Engineer: A phenylalanine in a target loop sits amid a cluster of binder side chains. The target is a resolvase/invertase-type recombinase catalytic domain-containing protein from Rhodobacterales, possibly just one domain of it, and the design is an 86-residue minibinder.

Target: MSIIWGYILEAPGRPPLAKQREVMRALGVDMSEFGTCWHDKITKGSTRPRSQLTGRNDLLLAVMEGDKVVIAAPLCLGLSERDAAWLLAELAERKVEVTVNGDLDTIKPGDDHSDMLRRVASAHNVHHVRVAKAKARAKSK

Starting binder: MSEEEQREIAEEIRSRGFSPGDQLHIFFAFKAIMAEDKERRAPFRSFLPEEFREVVDELAEELGDEPLSLEKGKELLERLKEAKRR

Computed backbone of the complex, before any changes:
Amino acid sequence: MSIIWGYILEAPGRPPLAKQREVMRALGVDMSEFGTCWHDKITKGSTRPRSQLTGRNDLLLAVMEGDKVVIAAPLCLGLSERDAAWLLAELAERKVEVTVNGDLDTIKPGDDHSDMLRRVASAHNVHHVRVAKAKARAKSK
Amino acid sequence: MSEEEQREIAEEIRSRGFSPGDQLHIFFAFKAIMAEDKERRAPFRSFLPEEFREVVDELAEELGDEPLSLEKGKELLERLKEAKRR
């Protein structure tokens, strides 16, 4: 039997928790307390995502071939472009289908990831530019 | 168990002063016992300390095909608490 897992990443620039939960419920993730949704919250910058995203680590331990993973947006795959690419590779190795609802795009085992990686890179670039603009405005005051 | 019943037990787990590691193991024990079948139980079960694993195995046998009730869920939590104190 396949399971539909969810992963929520709360971090700067990612959708609010309520929006991510809405995506999870809409796509069939069991959102009960002992259900199939994992969650991380990062309030400060991090350079060590694999040690700090313990919910994501638990997801990777729980998934089995033929399962599905739901992610609310490209930025929710990881804390950087490289980190997100790593997660996609790990799920692909486990033969797990991935749906990223920001684009309503599904990546089946064996599919080419290049389009999704392009979207992830774009999302991280937009986020980085936004952060840089905010820092510039704070300093000019 | 209903979503409301799960929330009641989860709140109790969070409020009992368990370490973060013990809380994780207790949540894994509940995920293991509520798993659809033996194959799905194995990932959660494999990370449990031996004493928790024994409790989960015993309760799973007691339940057979019955879903975990609120009453049995509270019993599971107490048995895990006792196993940890050893």

How do they meet?

Analyst: The complexes are computed models, and every binding outcome is a prediction rather than a measurement. That phenylalanine is target F34, held between the binder's first and second helices. The third helix lies against target I3, W5 and W38, on strands, and nearby L61, A62 and M64. Each mutant is compared with the parent, the best design so far.

Engineer: What does Q6K do, in the binder's first helix?

Analyst: Predicted binding is weaker. Binder Q6 hydrogen-bonds to target S32 and the backbone of E33 and F34. Lysine can only donate hydrogen bonds, whereas glutamine also accepts them, so it may suit this loop less well. The mutant's placement is too uncertain to confirm that.

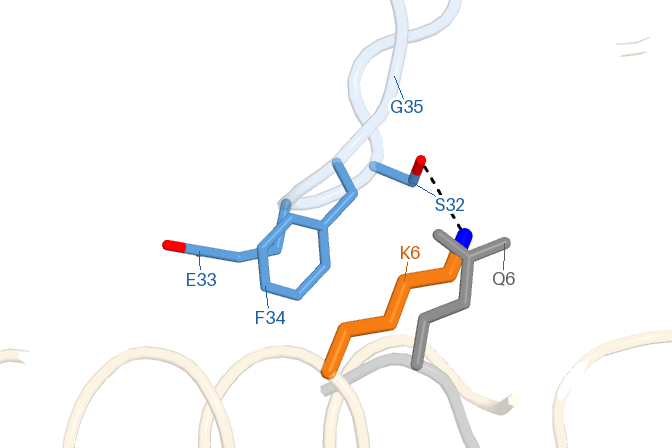
Q6K near target S32, E33 and F34, with the old side chain gray, the new one orange and target residues blue. Only one of the repeated predictions is pictured each time, with dashes for its possible hydrogen bonds; the description keeps to bonds found in a majority of the models.

Engineer: And P43V, in the third helix?

Analyst: The calculation disfavors it. Binder P43 only grazes target L61, A62 and M64, and the mutant has no reliable docking position. Such marginal contacts do not explain the loss.

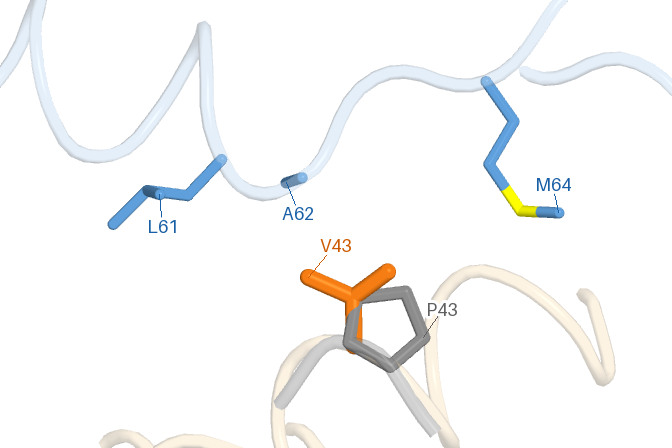
P43V laid onto the parent's pose, beside target L61, A62 and M64.

Engineer: What about R40M, in the same helix?

Analyst: Predicted affinity decreases. Binder R40 lies against target I3 and M64, hydrogen-bonds to the backbone of target M1 and forms a salt bridge with D67. Methionine keeps a long nonpolar chain but lacks the charged tip, which probably matters, although the mutant cannot be placed with confidence.

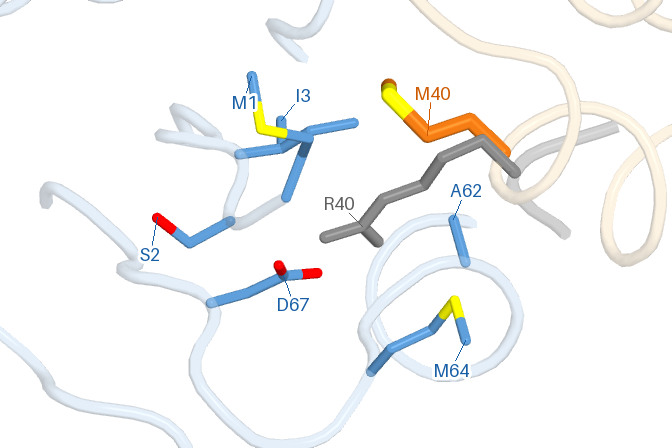
R40M laid onto the parent's pose, near target M1, I3, M64 and D67.

Engineer: How does F44L fare, a turn further along?

Analyst: It is predicted to weaken binding. Binder F44 rests against target W5, W38 and A62. Leucine is also hydrophobic, but may cover those tryptophans less well than a flat ring does in this arrangement. Its own contacts are uncertain.

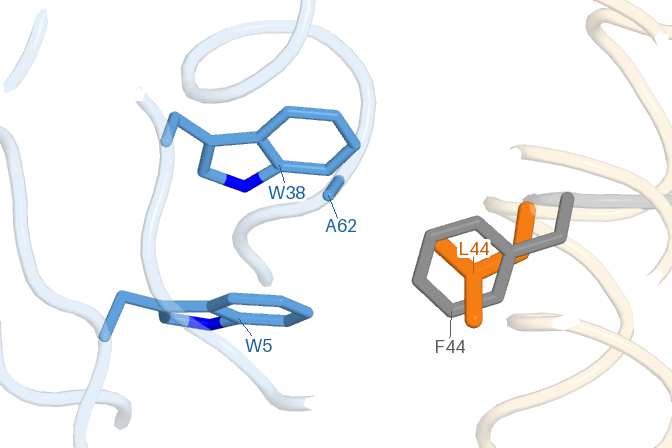
F44L beside target W5, W38 and A62.

Engineer: What comes of Q6F+F30W+E36Y?

Analyst: Predicted binding is reduced, and no dependable pose emerges. Binder Q6 gives up its hydrogen-bonding amide, F30 in the second helix grows bulkier where it meets target F34, and loop residue E36, which just brushes target M1, turns aromatic. No single replacement can be blamed, and the parent is still the starting design.

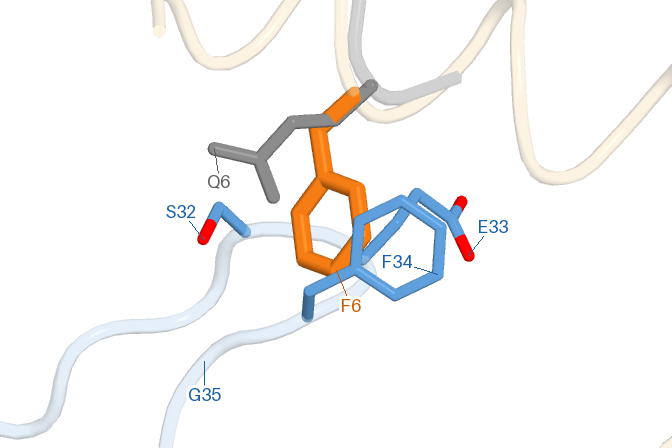
Q6F laid onto the parent's pose, near target S32, E33 and F34.

Engineer: What does F28Y do, in the second helix?

Analyst: Predicted binding is stronger. Binder F28 lies against target W38 and D58. Tyrosine preserves that packing and adds a hydrogen bond to D58. A hydroxyl plausibly suits a spot where an aromatic surface borders a carboxylate. This mutant becomes the parent.

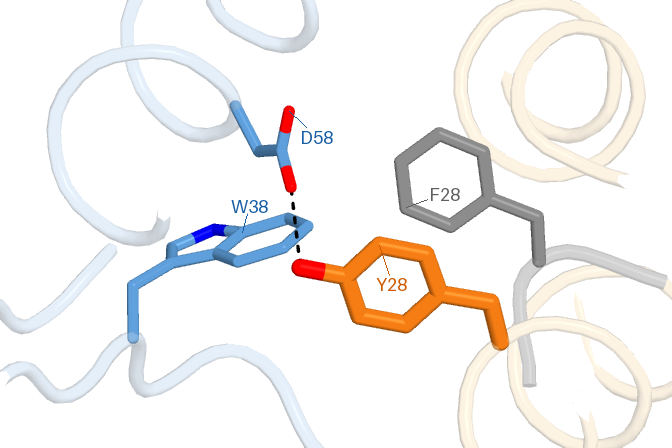
F28Y beside target W38 and D58.

Engineer: And E39Y, in the third helix?

Analyst: Predicted affinity increases greatly. Binder E39 sits against target M64, whereas the tyrosine meets I3, and a ring probably suits this nonpolar patch better than a carboxylate. The binder also shifts: its R7 reaches target E33, its K38 forms a salt bridge with target D30, and its R41 takes over from R40 in bonding to the backbone of target M1. The gain may therefore come partly from the new pose. E39Y joins F28Y in the parent.

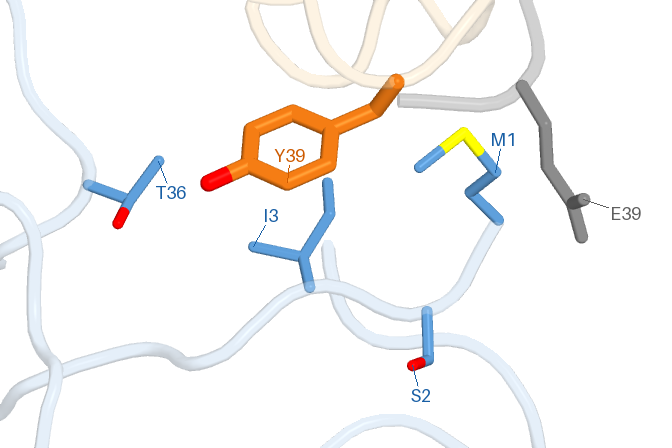
E39Y near target M1, S2 and I3, with the old binder laid onto the new pose.

Engineer: What happens with I9L+P43R+L59I?

Analyst: Predicted binding is essentially unchanged. Binder P43 now rests on target I3 and W5. Arginine there contacts I3 and M64, hydrogen-bonds to the backbone of A62 and forms a salt bridge with D67. As the pose moves, binder L24 reaches target W38 and D58, but position 9, in the first helix, loses its hold on target F34, and binder Q6 loses hydrogen bonds. Position 59, in the fourth helix, makes no lasting contact either way. Gains and losses seem to cancel, and the parent stays.

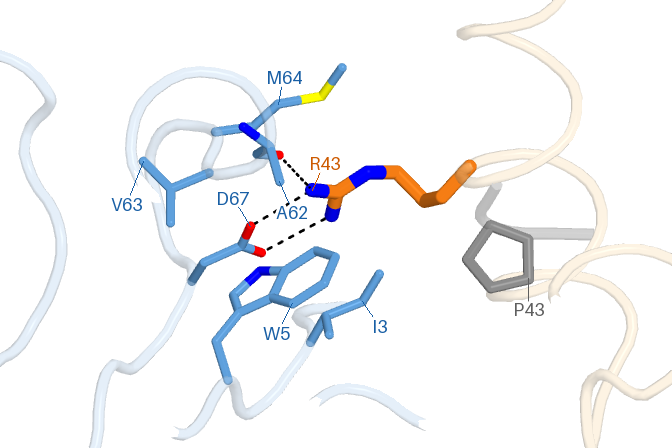
P43R near target I3, A62, M64 and D67, with the old binder laid onto the new pose.

Engineer: How about F44M?

Analyst: It is strongly disfavored by the calculation. In the parent, binder F44 spans target W5 and W38, while methionine reaches only W38. The binder moves, losing the contact between its Y39 and target I3 and the salt bridge between its K38 and target D30. The ring appears to support this parent's pose.

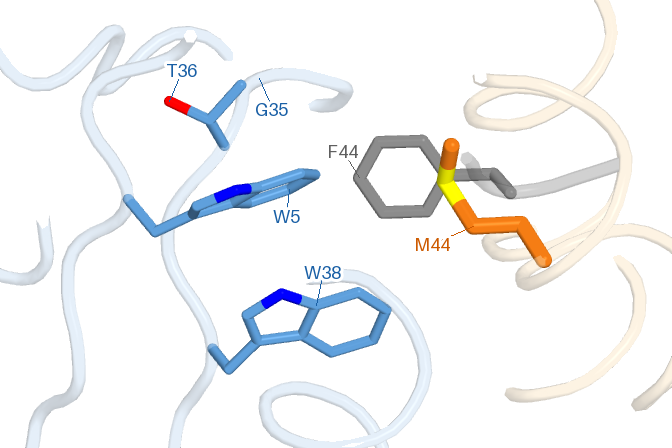
F44M beside target W5 and W38.

Engineer: What is the result of E3Q+I9R+F47K?

Analyst: Predicted binding is much weaker, with no trustworthy placement. Binder E3, in the first helix, gives up the charge that pairs with target R25. Binder I9, against target F34, and F47, in the third helix against target W38, D58 and L61, both become charged. Putting charges into largely nonpolar contacts is a likely cost, but the effects cannot be separated.

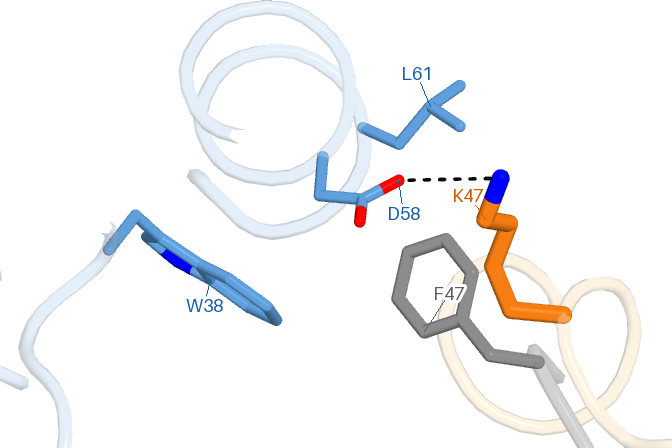
F47K near target W38, D58 and L61.

Engineer: And R7I+F27S+F30I, across the first two helices?

Analyst: Predicted affinity falls sharply. Binder I7 hardly reaches target E33, and S27 hardly reaches target F34, both contacts that the parent makes. Binder I30 still meets F34. Binder R14 also loses its salt bridge with target E33, and K31 its hydrogen bond to the backbone of target G35. The smaller side chains together seem to loosen the grip on this loop.

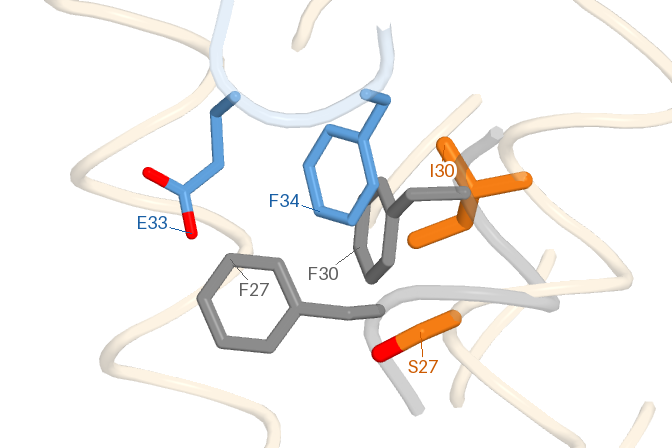
F27S and F30I beside target E33 and F34.

Engineer: What about I9V+A10S+I13Q, all in the first helix?

Analyst: This mutant is predicted to weaken binding greatly. In the parent, binder I9 and I13 flank target F34, and A10 sits against target E33. The replacements make that face smaller or more polar, which may leave the ring poorly covered. That is tentative, since the mutant's pose is unresolved.

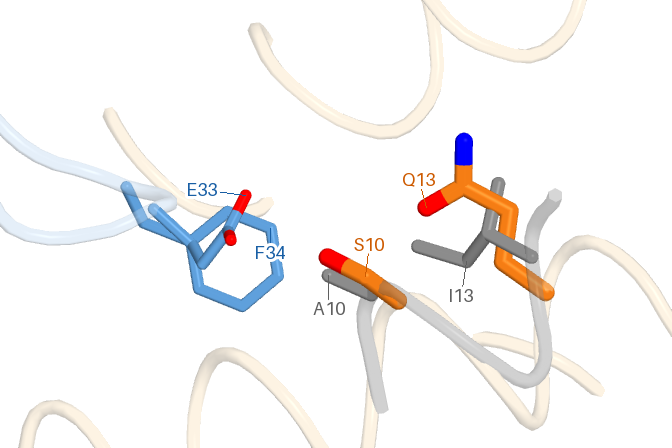
A10S and I13Q laid onto the parent's pose, beside target E33 and F34.

Engineer: What does F30R do by itself?

Analyst: Predicted binding is greatly reduced. Binder F30 presses against target F34, and arginine would bring a charge into that hydrophobic cluster. No convincing pose emerges, but this lone replacement suggests that the position needs a nonpolar side chain.

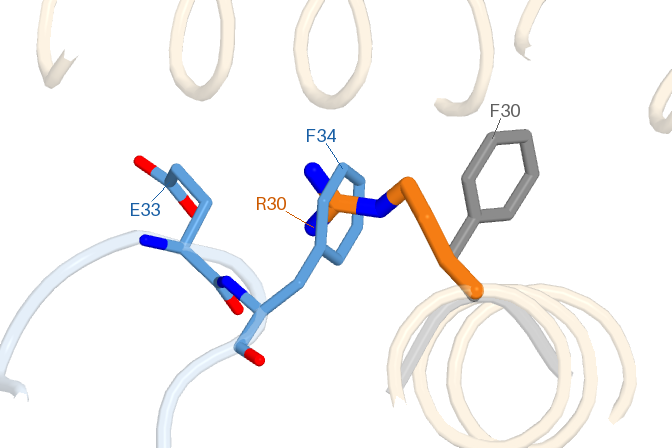
F30R laid onto the parent's pose, beside target E33 and F34.

Engineer: How does F47W compare?

Analyst: The calculation disfavors it. Tryptophan keeps the contacts of binder F47 with target W38, D58 and L61, and adds A62. The contacts alone do not explain the decline, and touching more of the target is no guarantee of a better prediction.

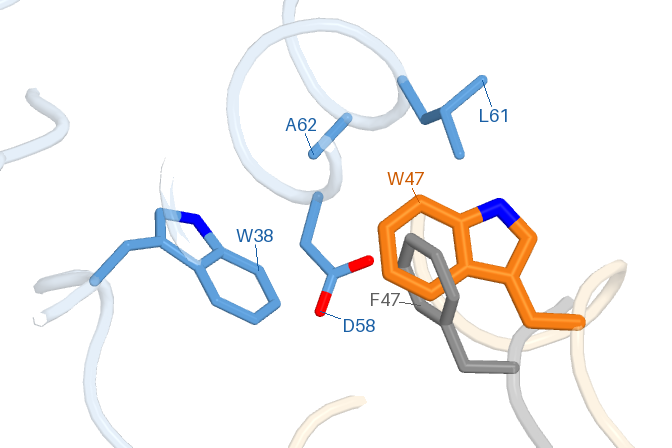
F47W beside target W38, D58, L61 and A62.

Engineer: What happens with I9L+P43R+F44M?

Analyst: Predicted binding is improved. Binder R43 again contacts target I3 and M64, bonds to the backbone of A62 and pairs with D67. Binder M44 meets target W5 and leaves W38, while L9 only skims target F34. In the shifted pose, binder L24 covers target W38 and D58 and binder A10 reaches target F34, though the hydrogen bonds from Q6 to target S32 and F34 are lost.

F44M alone is strongly disfavored, and the other replacements are neutral alongside L59I, so the benefit belongs to the combination. Perhaps flexible methionine suits the pose adopted with L9 and R43. All three enter the parent.

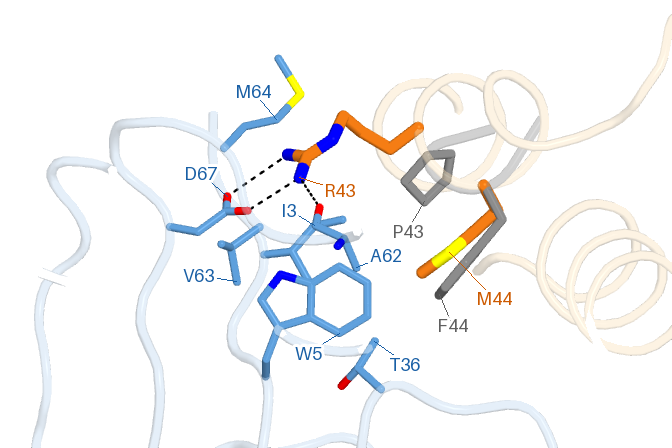
P43R and F44M near target I3, W5, A62 and D67, with the old binder laid onto the new pose.

Engineer: And R40H?

Analyst: Predicted affinity decreases. In this parent, binder R40 forms a salt bridge with target D30. Histidine, shorter and mostly uncharged, touches target I3 instead. As with R40M, the likely cost is the lost pairing with an aspartate, so arginine stays.

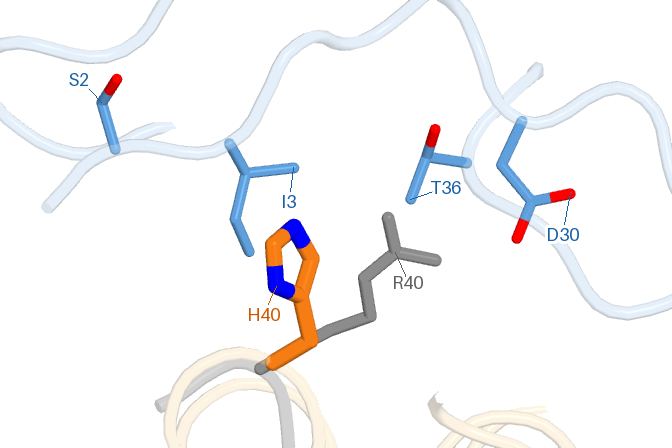
R40H near target I3 and D30.

Engineer: Which design comes out best overall?

Analyst: The one carrying I9L+F28Y+E39Y+P43R+F44M. Its predicted binding is much stronger than the starting design's, and its interface is modeled with confidence.

Final binder: MSEEEQRELAEEIRSRGFSPGDQLHIFYAFKAIMAEDKYRRARMRSFLPEEFREVVDELAEELGDEPLSLEKGKELLERLKEAKRR

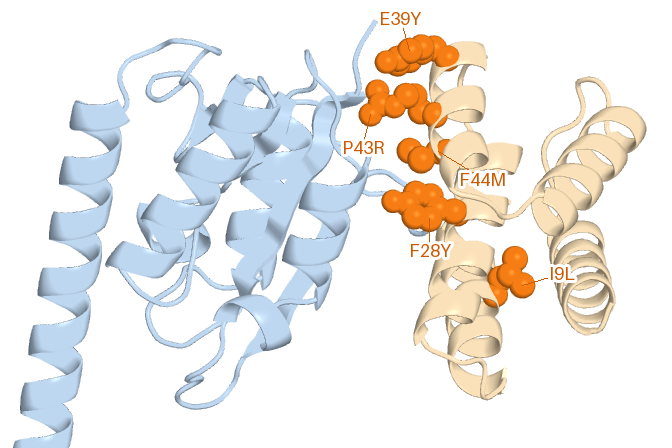
The whole final complex, with the target pale blue, the binder pale orange and side chains that differ from the start as orange spheres.

Engineer: So what does this target want from a binder?

Analyst: The predictions favor a hydrophobic cradle for target F34, built from binder A10, I13, F27, F30 and M34. Around it, they favor keeping binder Q6 against the loop, R14 paired with target E33 and K31 bonded to the backbone of target G35.

On the neighboring surface, they favor binder Y28 and L24 against target W38, Y39 by the target's N-terminus, and phenylalanine over tryptophan at 47. Arginines at 40 and 43 answer target D30 and D67, though R43 is favored only as part of a combination. Position 44 needs a hydrophobic side chain against target W5: phenylalanine in the earlier poses, methionine only together with L9 and R43.

The predictions argue against putting charge into the cradle, shrinking several of its side chains or making them polar, removing the charge at 40, and assuming that a replacement behaves the same in every background.